# A nanobody against an ArsR-type helix-turn-helix protein

An arginine reaches out from a strand of the target and meets two aspartates on the nanobody. Nearby lie a pair of leucines, a tyrosine and an acidic rim. The target is an HTH arsR-type domain-containing protein from Lachnospiraceae. Every structure and binding outcome here is computed, and none is measured.

Target sequence: MDDKAMLNQFAACRKLLSALGDETRQMIITVLASADCKEGMRVGEITERTHLSRPAVSHHLKILLDTEVIGLRRQATMNFYYLELGGAWGELVTLVNHIEELRKICECEEE

Starting nanobody: EVQLVESGGGTVQPGGSLRLSCEVSGTGFDILLVGWDRQAPGKQRELVATITSSGRTDYADSVKGRFAISRDKDKNTVYLEMNNLKPEDTAVYYCDVTYLPSGTGDERNSWGQGTQVTVSS

Structure prediction before any mutation:
Amino acid sequence: MDDKAMLNQFAACRKLLSALGDETRQMIITVLASADCKEGMRVGEITERTHLSRPAVSHHLKILLDTEVIGLRRQATMNFYYLELGGAWGELVTLVNHIEELRKICECEEE
Amino acid sequence: EVQLVESGGGTVQPGGSLRLSCEVSGTGFDILLVGWDRQAPGKQRELVATITSSGRTDYADSVKGRFAISRDKDKNTVYLEMNNLKPEDTAVYYCDVTYLPSGTGDERNSWGQGTQVTVSS
Repeated sequence: MDDKAMLNQFAACRKLLSALGDETRQMIITVLASADCKEGMRVGEITERTHLSRPAVSHHLKILLDTEVIGLRRQATMNFYYLELGGAWGELVTLVNHIEELRKICECEEE
Repeated sequence: EVQLVESGGGTVQPGGSLRLSCEVSGTGFDILLVGWDRQAPGKQRELVATITSSGRTDYADSVKGRFAISRDKDKNTVYLEMNNLKPEDTAVYYCDVTYLPSGTGDERNSWGQGTQVTVSS
């Protein structure tokens, strides 16, 4: 195993991991995952479902948007937030698969 | 306060190209998304292209493959490259910003005065 490869995988995931490491943002992600992923959800519905204040929801949506965890689509004056399932999530899958391979190696070496 | 300055409109022949620019400035807000709307005579204003604060783009079907929206990180300027222009692209084009004023949860929109694009032979 190339130790530079894993360090690079962590670096590629740094912003995503930071964004995911907050309980409020995890609740927002969970609410968005329960909706139709193509239509998304407006801030009012997200606020209602998370039971958070609107300024708190908007603050965390901005963080999620800037880290590419979510996207924003506008239709007229309406703003729809949706989970962005490409890009950064692919980097996370790569890191997790690497860790899983290490786990398999260590388990096979135990007798 | 958000301030918008649009430029780059003009008259071109069918098949021609134009580049629109929108400079977004001010303090006390976070930009969520910048876009271009257009309004042709006798028609409703329609959203043409958007770019989010993270750089993700989206386009109306009528302009996909012909228009490209981009952002200049150094100048906080958003561009619309319009290629293979058609007479039906004739409209006033407005730069449109979706932003979040500091300390509020209320998303707001603002747009400029518009720039005329005319495509005629």

Numbering runs sequentially along each chain, not by an antibody scheme. The arginine is target Arg74, paired with binder Asp37 and Asp96. Of the binder's loops, CDR1 covers target Lys62, Leu65 and Leu72, CDR2 faces target Asp66, Glu68 and Glu84, and CDR3 reaches target Arg54, Ser58, Asn79 and Tyr81.

Each step mutates the best binder so far, called the parent sequence, and is compared with it.

## Loops facing the helical surface

Step 1. What does Gly105Ile in CDR3 do?

Prediction: The calculation strongly disfavors it. The glycine backbone hydrogen-bonds to target Arg54 and Ser58, whereas the variant cannot be placed reliably. A branched side chain may restrict the backbone shape this loop needs.

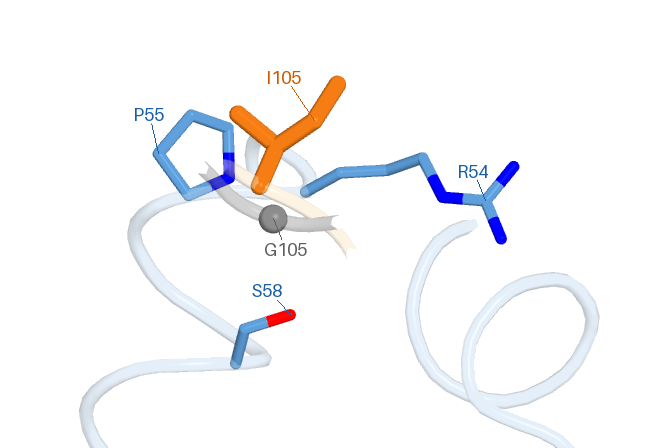
Gly105Ile, with the old residue in gray, the new side chain in orange, and target Arg54, Pro55 and Ser58 in blue. In every panel, a dashed line is a polar contact in that particular model; some don't hold up in repeat predictions, and the text doesn't count them.

Step 2. How do Asp30His in CDR1 and Ser53Tyr in CDR2 fare?

Prediction: Modelled binding is reduced. In the parent, Asp30 rests against target Lys62 and Ser53 hydrogen-bonds to target Asp66. Both become bulkier rings, but without a dependable pose neither can be singled out.

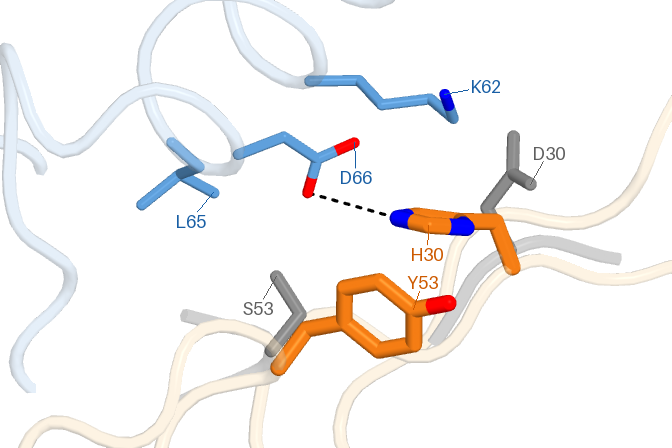
Asp30His and Ser53Tyr beside target Lys62, Leu65 and Asp66.

Step 3. What follows from Ile31Arg, Ser54Gly, Asp58Tyr and Gly105Asp?

Prediction: Computed binding is greatly reduced, and no clear binding mode emerges. The binder's Ile31 backbone bonds to target Lys62, so arginine there might bring like charges together. Binder Ser54 lies on the acidic rim and Asp58 is peripheral. Losing Gly105 could also account for the result.

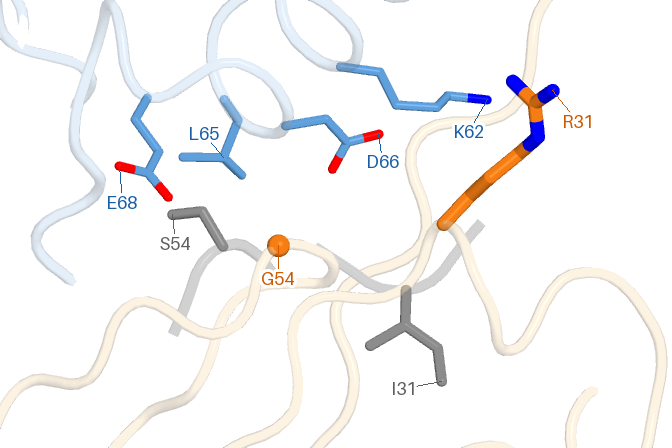
Ser54Gly and Ile31Arg near target Lys62, Leu65, Asp66 and Glu68.

## CDR3 and CDR1

Step 4. Does Pro101Ile in CDR3 matter?

Prediction: It is favored by the calculation and joins the parent sequence. Neither residue holds a steady target contact, so the effect is probably indirect, perhaps through freeing the backbone from proline's ring. Binder Leu32 gains contact with target Tyr81, and binder Asn109 bonds to the backbone of target Thr77. Target Arg54 loses its bonds to binder Gly105 and Asp106.

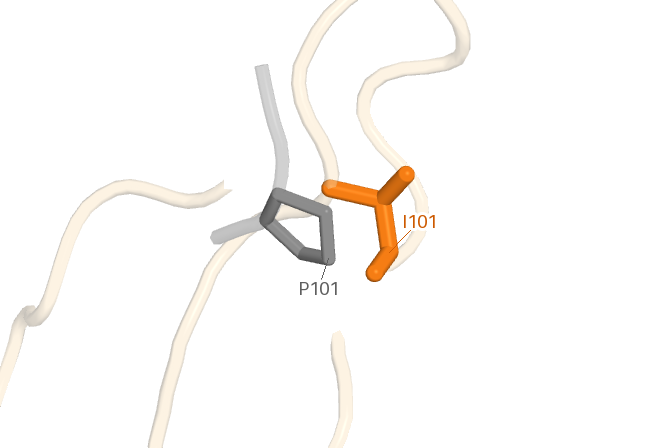
Pro101Ile, with no target residue near enough to draw.

Step 5. What happens with Leu32Met and Leu33Met in CDR1?

Prediction: Expected binding is improved, and both are carried forward. Met32 keeps target Lys62, Leu65 and Tyr81 while trading Leu72 for Leu61. Met33 keeps target Leu72 and adds Arg74. Flexible methionine may follow this largely nonpolar surface well, though the two contributions are not separated.

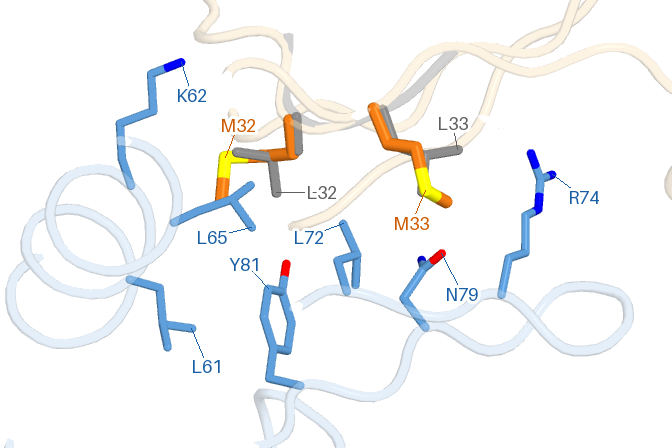
Leu32Met and Leu33Met among target Leu61, Lys62, Leu65, Leu72, Arg74 and Tyr81.

## The acidic rim and neighboring loops

Step 6. How does the set Thr52Lys, Ser53Arg, Thr98Ile and Asp106Ser compare?

Prediction: The calculation disfavors it. Arg53 forms a salt bridge with target Asp66, Lys52 and Ile98 both reach target Leu72, and position 106 stays marginal. However, binder Ile31 loses its bond to target Lys62, and the two methionines lose target Tyr81 and Arg74. The larger side chains may displace CDR1.

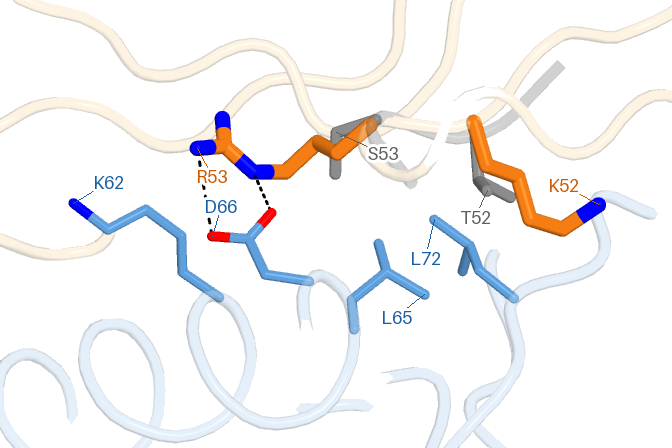
Ser53Arg and Thr52Lys with target Lys62, Leu65, Asp66 and Leu72.

Step 7. What does Ser54Gly do alone?

Prediction: Computed binding is essentially unchanged, so the parent stays. Serine lies against target Asp66 and Glu68, which glycine only grazes. That contact seems to contribute little.

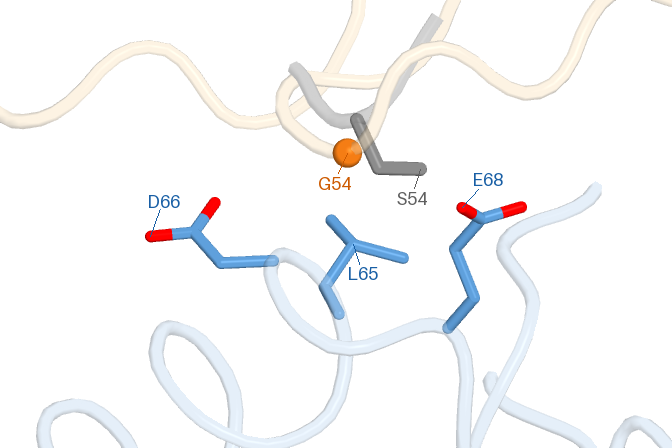
Ser54Gly beside target Leu65, Asp66 and Glu68.

Step 8. What comes of Ile31Glu, Leu100His, Gly105Leu and Asn109Ser?

Prediction: This set is heavily disfavored by the calculation. The four parent residues engage target Lys62, Ser58, Thr77 and Asn79, so several anchoring points change together. The variant's placement is too uncertain to show which matters most.

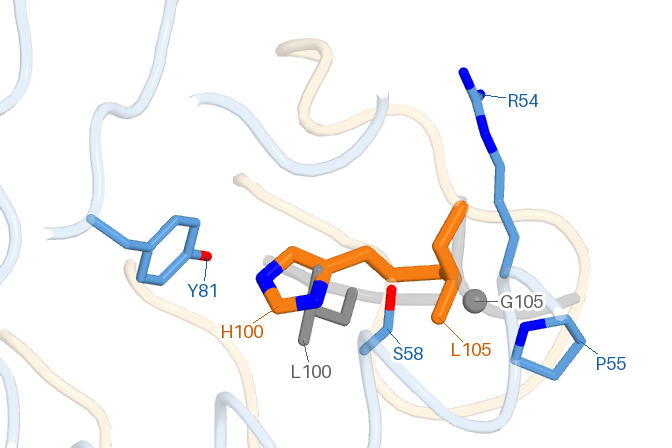
Leu100His and Gly105Leu near target Arg54, Pro55, Ser58 and Tyr81.

Step 9. How does Ser53Ile in CDR2 fare?

Prediction: Modelled binding holds level, and the parent is retained. Nonpolar contact with target Leu65 and Asp66 replaces the hydrogen bond to Asp66, while binder Ile31 loses its bond to target Lys62. Gains and losses may cancel.

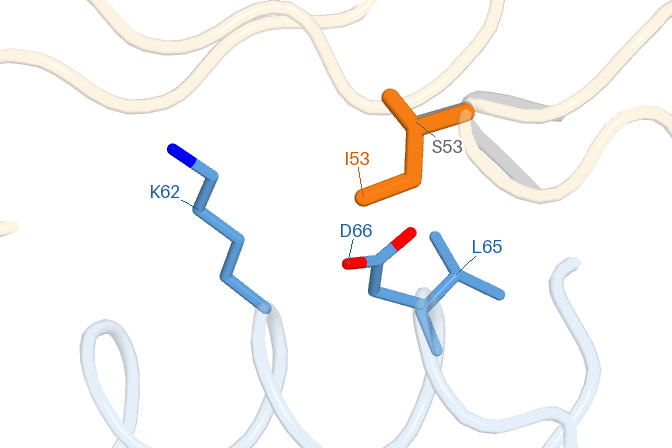
Ser53Ile with target Lys62, Leu65 and Asp66.

## The leucine patch and its borders

Step 10. What is the effect of Met32Leu, Ser54Gly, Thr98Val and Leu100Ile?

Prediction: The calculation favors the set, and all four enter the parent sequence. Leu32 regains target Leu72 in place of Leu61. Val98 gives up threonine's hydrogen bond to target Asn79 and sits against Leu72 and Asn79, while Ile100 stays on target Ser58. Better nonpolar cover of Leu72 may outweigh the lost hydrogen bonds, which include those to target Lys62 and Thr77. Only Ser54Gly has been tested alone, and it is neutral.

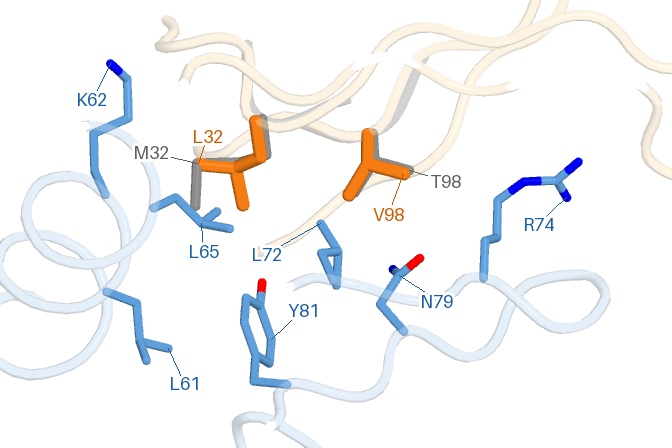
Met32Leu and Thr98Val among target Leu61, Leu65, Leu72, Asn79 and Tyr81.

Step 11. Do Asp30Ile and Arg56Lys make a difference?

Prediction: Expected binding is about the same, and neither is kept. Ile30 still leans on target Lys62, and Lys56 preserves the salt bridge to target Glu84. Either positive side chain appears to serve.

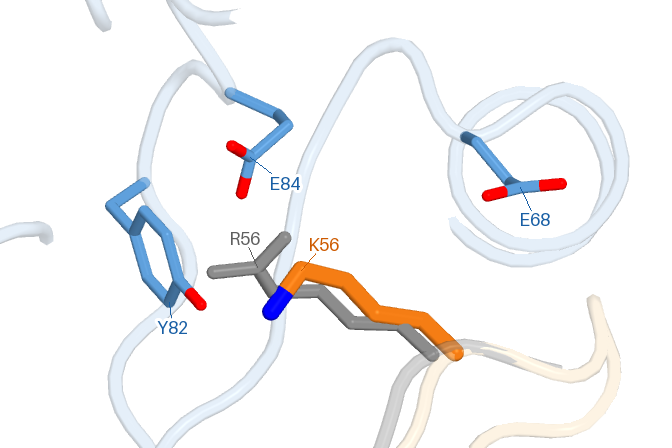
Arg56Lys near target Glu68, Tyr82 and Glu84.

Step 12. What about Gly103Leu, Thr104Met, Gly105Asp and Glu107Gln, all in CDR3?

Prediction: Modelled binding is sharply reduced. Positions 103 and 104 hardly engage the target before or after. The backbone bond from position 105 moves from target Ser58 to Arg54, and Gln107 keeps target Tyr81 but loses Val43 and Asn79. Binder Leu32 and Val98 both leave target Leu72. A new salt bridge between binder Asp106 and target Arg54 apparently cannot compensate.

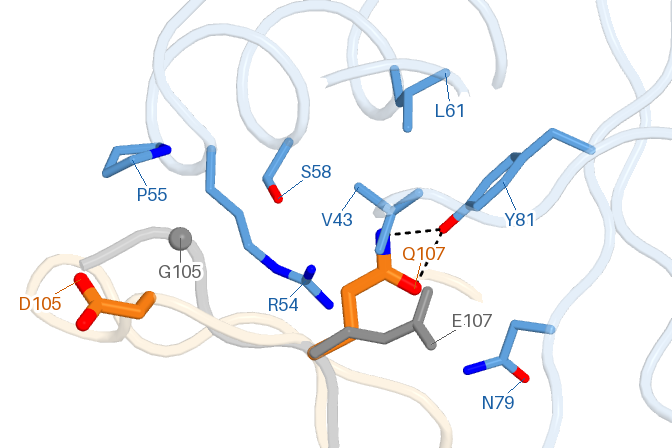
Glu107Gln and Gly105Asp with target Val43, Arg54, Ser58, Asn79 and Tyr81.

Step 13. How does the interface respond to Leu32Trp?

Prediction: Tryptophan is disfavored by the calculation. It reaches target Ser58 and Leu61 but gives up Leu72, and binder Asp30 and Ile100 lose their contacts. The large ring may crowd its neighbors in a space that suits leucine or methionine.

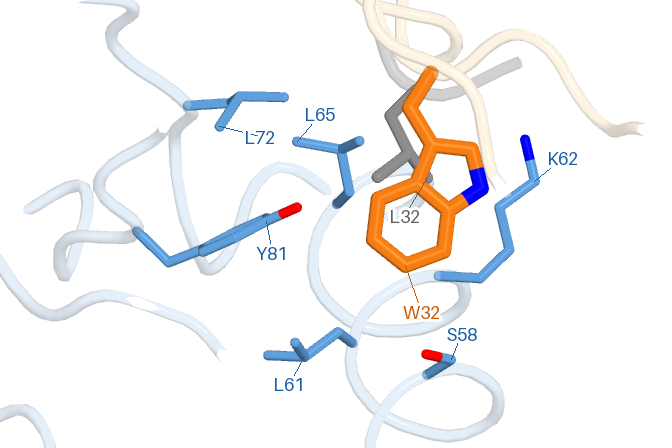
Leu32Trp among target Ser58, Leu61, Lys62, Leu65, Leu72 and Tyr81.

Step 14. Where do Asp30Asn, Ile31Leu, Ser53Trp and Asp96Phe lead?

Prediction: Computed binding is roughly unchanged, and the parent stands. Phe96 lies against target Arg74 in place of a salt bridge, a plausible exchange because aromatic rings pair well with arginine. Leu31 makes a backbone bond to target Lys62, while Asn30 and Trp53 only skim the surface. These effects may offset one another.

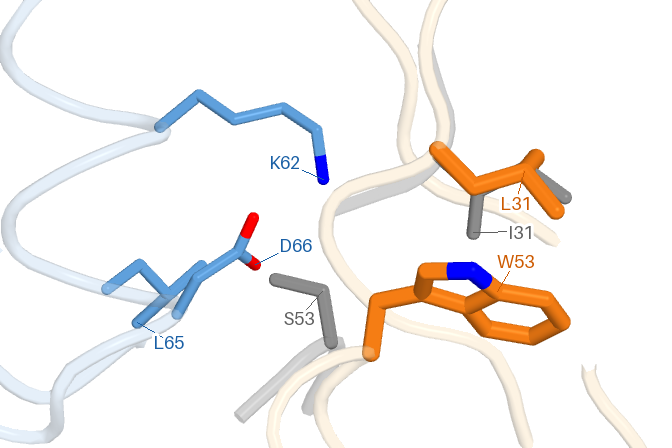
Ser53Trp and Ile31Leu beside target Lys62, Leu65 and Asp66.

## The flanks of the site

Step 15. What results from Leu32Glu, Gly103Glu, Gly105Ser and Glu107Asp?

Prediction: Expected binding is greatly reduced, with no trustworthy pose. Glu32 would put a charge against target Leu65 and Leu72, and the shorter Asp107 might not reach target Asn79 and Tyr81. Binder Gly105 is also replaced, so the cause remains open.

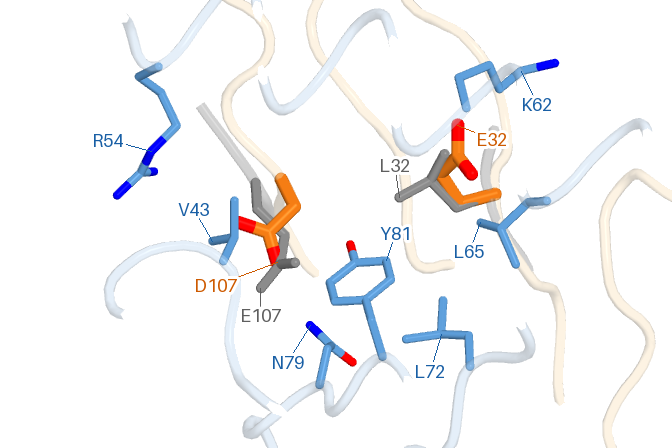
Glu107Asp and Leu32Glu laid onto the parent's pose, with target Val43, Leu65, Leu72, Asn79 and Tyr81.

Step 16. How do Ser53Lys and Gly54Lys fare at the acidic rim?

Prediction: The calculation disfavors the pair. Lys53 loses serine's hydrogen bond to target Asp66. Lys54 touches that aspartate but also approaches target Lys15, where repulsion may cancel the attraction. Binder Leu32 loses target Lys62 as well.

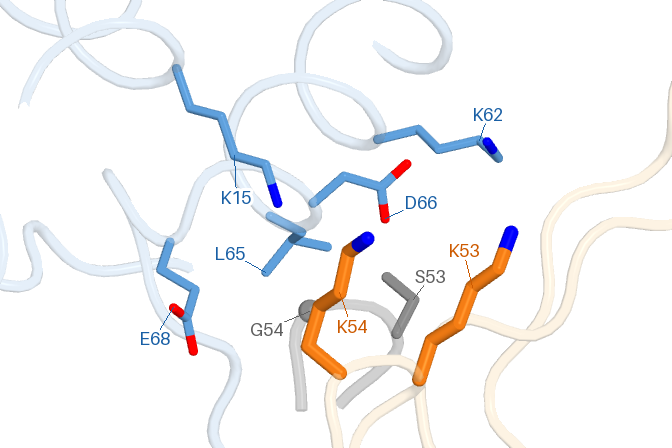
Gly54Lys and Ser53Lys near target Lys15, Lys62, Asp66 and Glu68.

Step 17. What do Ile31Leu, Ser53Arg, Gly105Asn and Asn109Pro do together?

Prediction: They are strongly disfavored by the calculation, which settles on no reliable complex. In the parent, Gly105 bonds to target Ser58, and Asn109 touches target Thr77 and bonds to Asn79. Removing a glycine and adding a proline could distort CDR3, though no contacts confirm this.

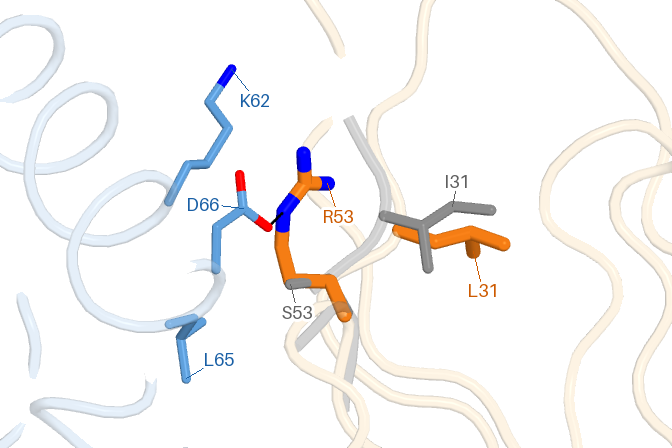
Ser53Arg and Ile31Leu with target Lys62, Leu65 and Asp66.

Step 18. What does Gly105Leu do by itself?

Prediction: Modelled binding is reduced. Leucine keeps the backbone bond to target Ser58 and adds contact with Pro55. Despite some gains elsewhere, binder Leu32, Glu107 and Asn109 lose target Leu72, Val43 and Thr77, respectively. Making room for a side chain here seems to shift the wider interface.

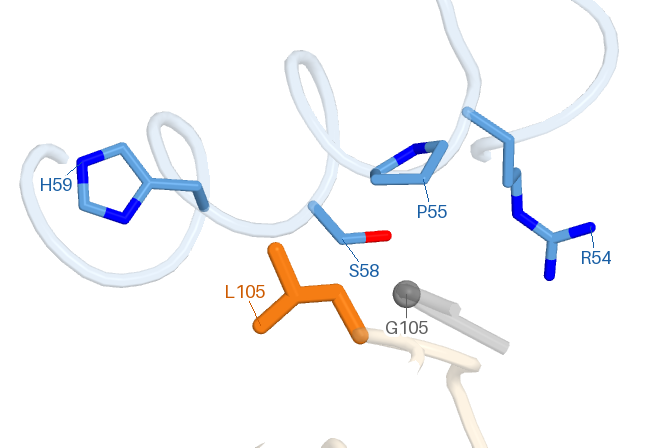
Gly105Leu beside target Arg54, Pro55, Ser58 and His59.

## The whole interface

The best design comes from step 10, and its predicted binding is greatly improved over the start, with a confidently modelled interface. It carries Leu33Met, Ser54Gly, Thr98Val, Leu100Ile and Pro101Ile, with position 32 back at leucine.

Final nanobody: EVQLVESGGGTVQPGGSLRLSCEVSGTGFDILMVGWDRQAPGKQRELVATITSGGRTDYADSVKGRFAISRDKDKNTVYLEMNNLKPEDTAVYYCDVVYIISGTGDERNSWGQGTQVTVSS

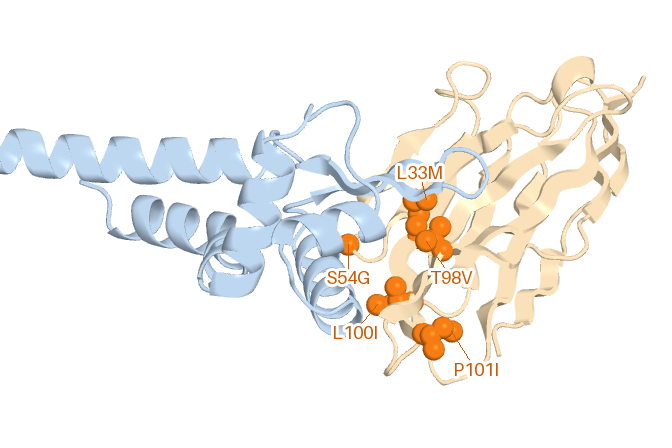
The final complex, with the target in pale blue, the binder in pale orange and side chains that differ from the start as orange spheres.

## What this target wants from a binder

The predictions favor medium-sized nonpolar side chains over target Leu65, Leu72 and Tyr81. Leucine or methionine suits binder position 32, supported by Met33, Val98 and, on target Ser58, Ile100, although these three are tested only in combinations. Isoleucine is favored over proline at 101 without any steady contact of its own.

Around this center, the favored design keeps polar partners. Binder Asp37 and Asp96 pair with target Arg74, though phenylalanine at 96 is tolerated in one combination. A positive residue at binder 56 meets target Glu84, and binder Glu107 and Asn109 hydrogen-bond to target Asn79. Binder 53 accepts serine or isoleucine, and 54 accepts serine or glycine.

The predictions argue against tryptophan at binder 32, paired lysines at 53 and 54 and, less certainly, a charge at 32 or changes to Glu107 and Asn109. Most consistently, they favor keeping glycine at binder 105 beside target Ser58, since every variant that replaces it has reduced predicted binding.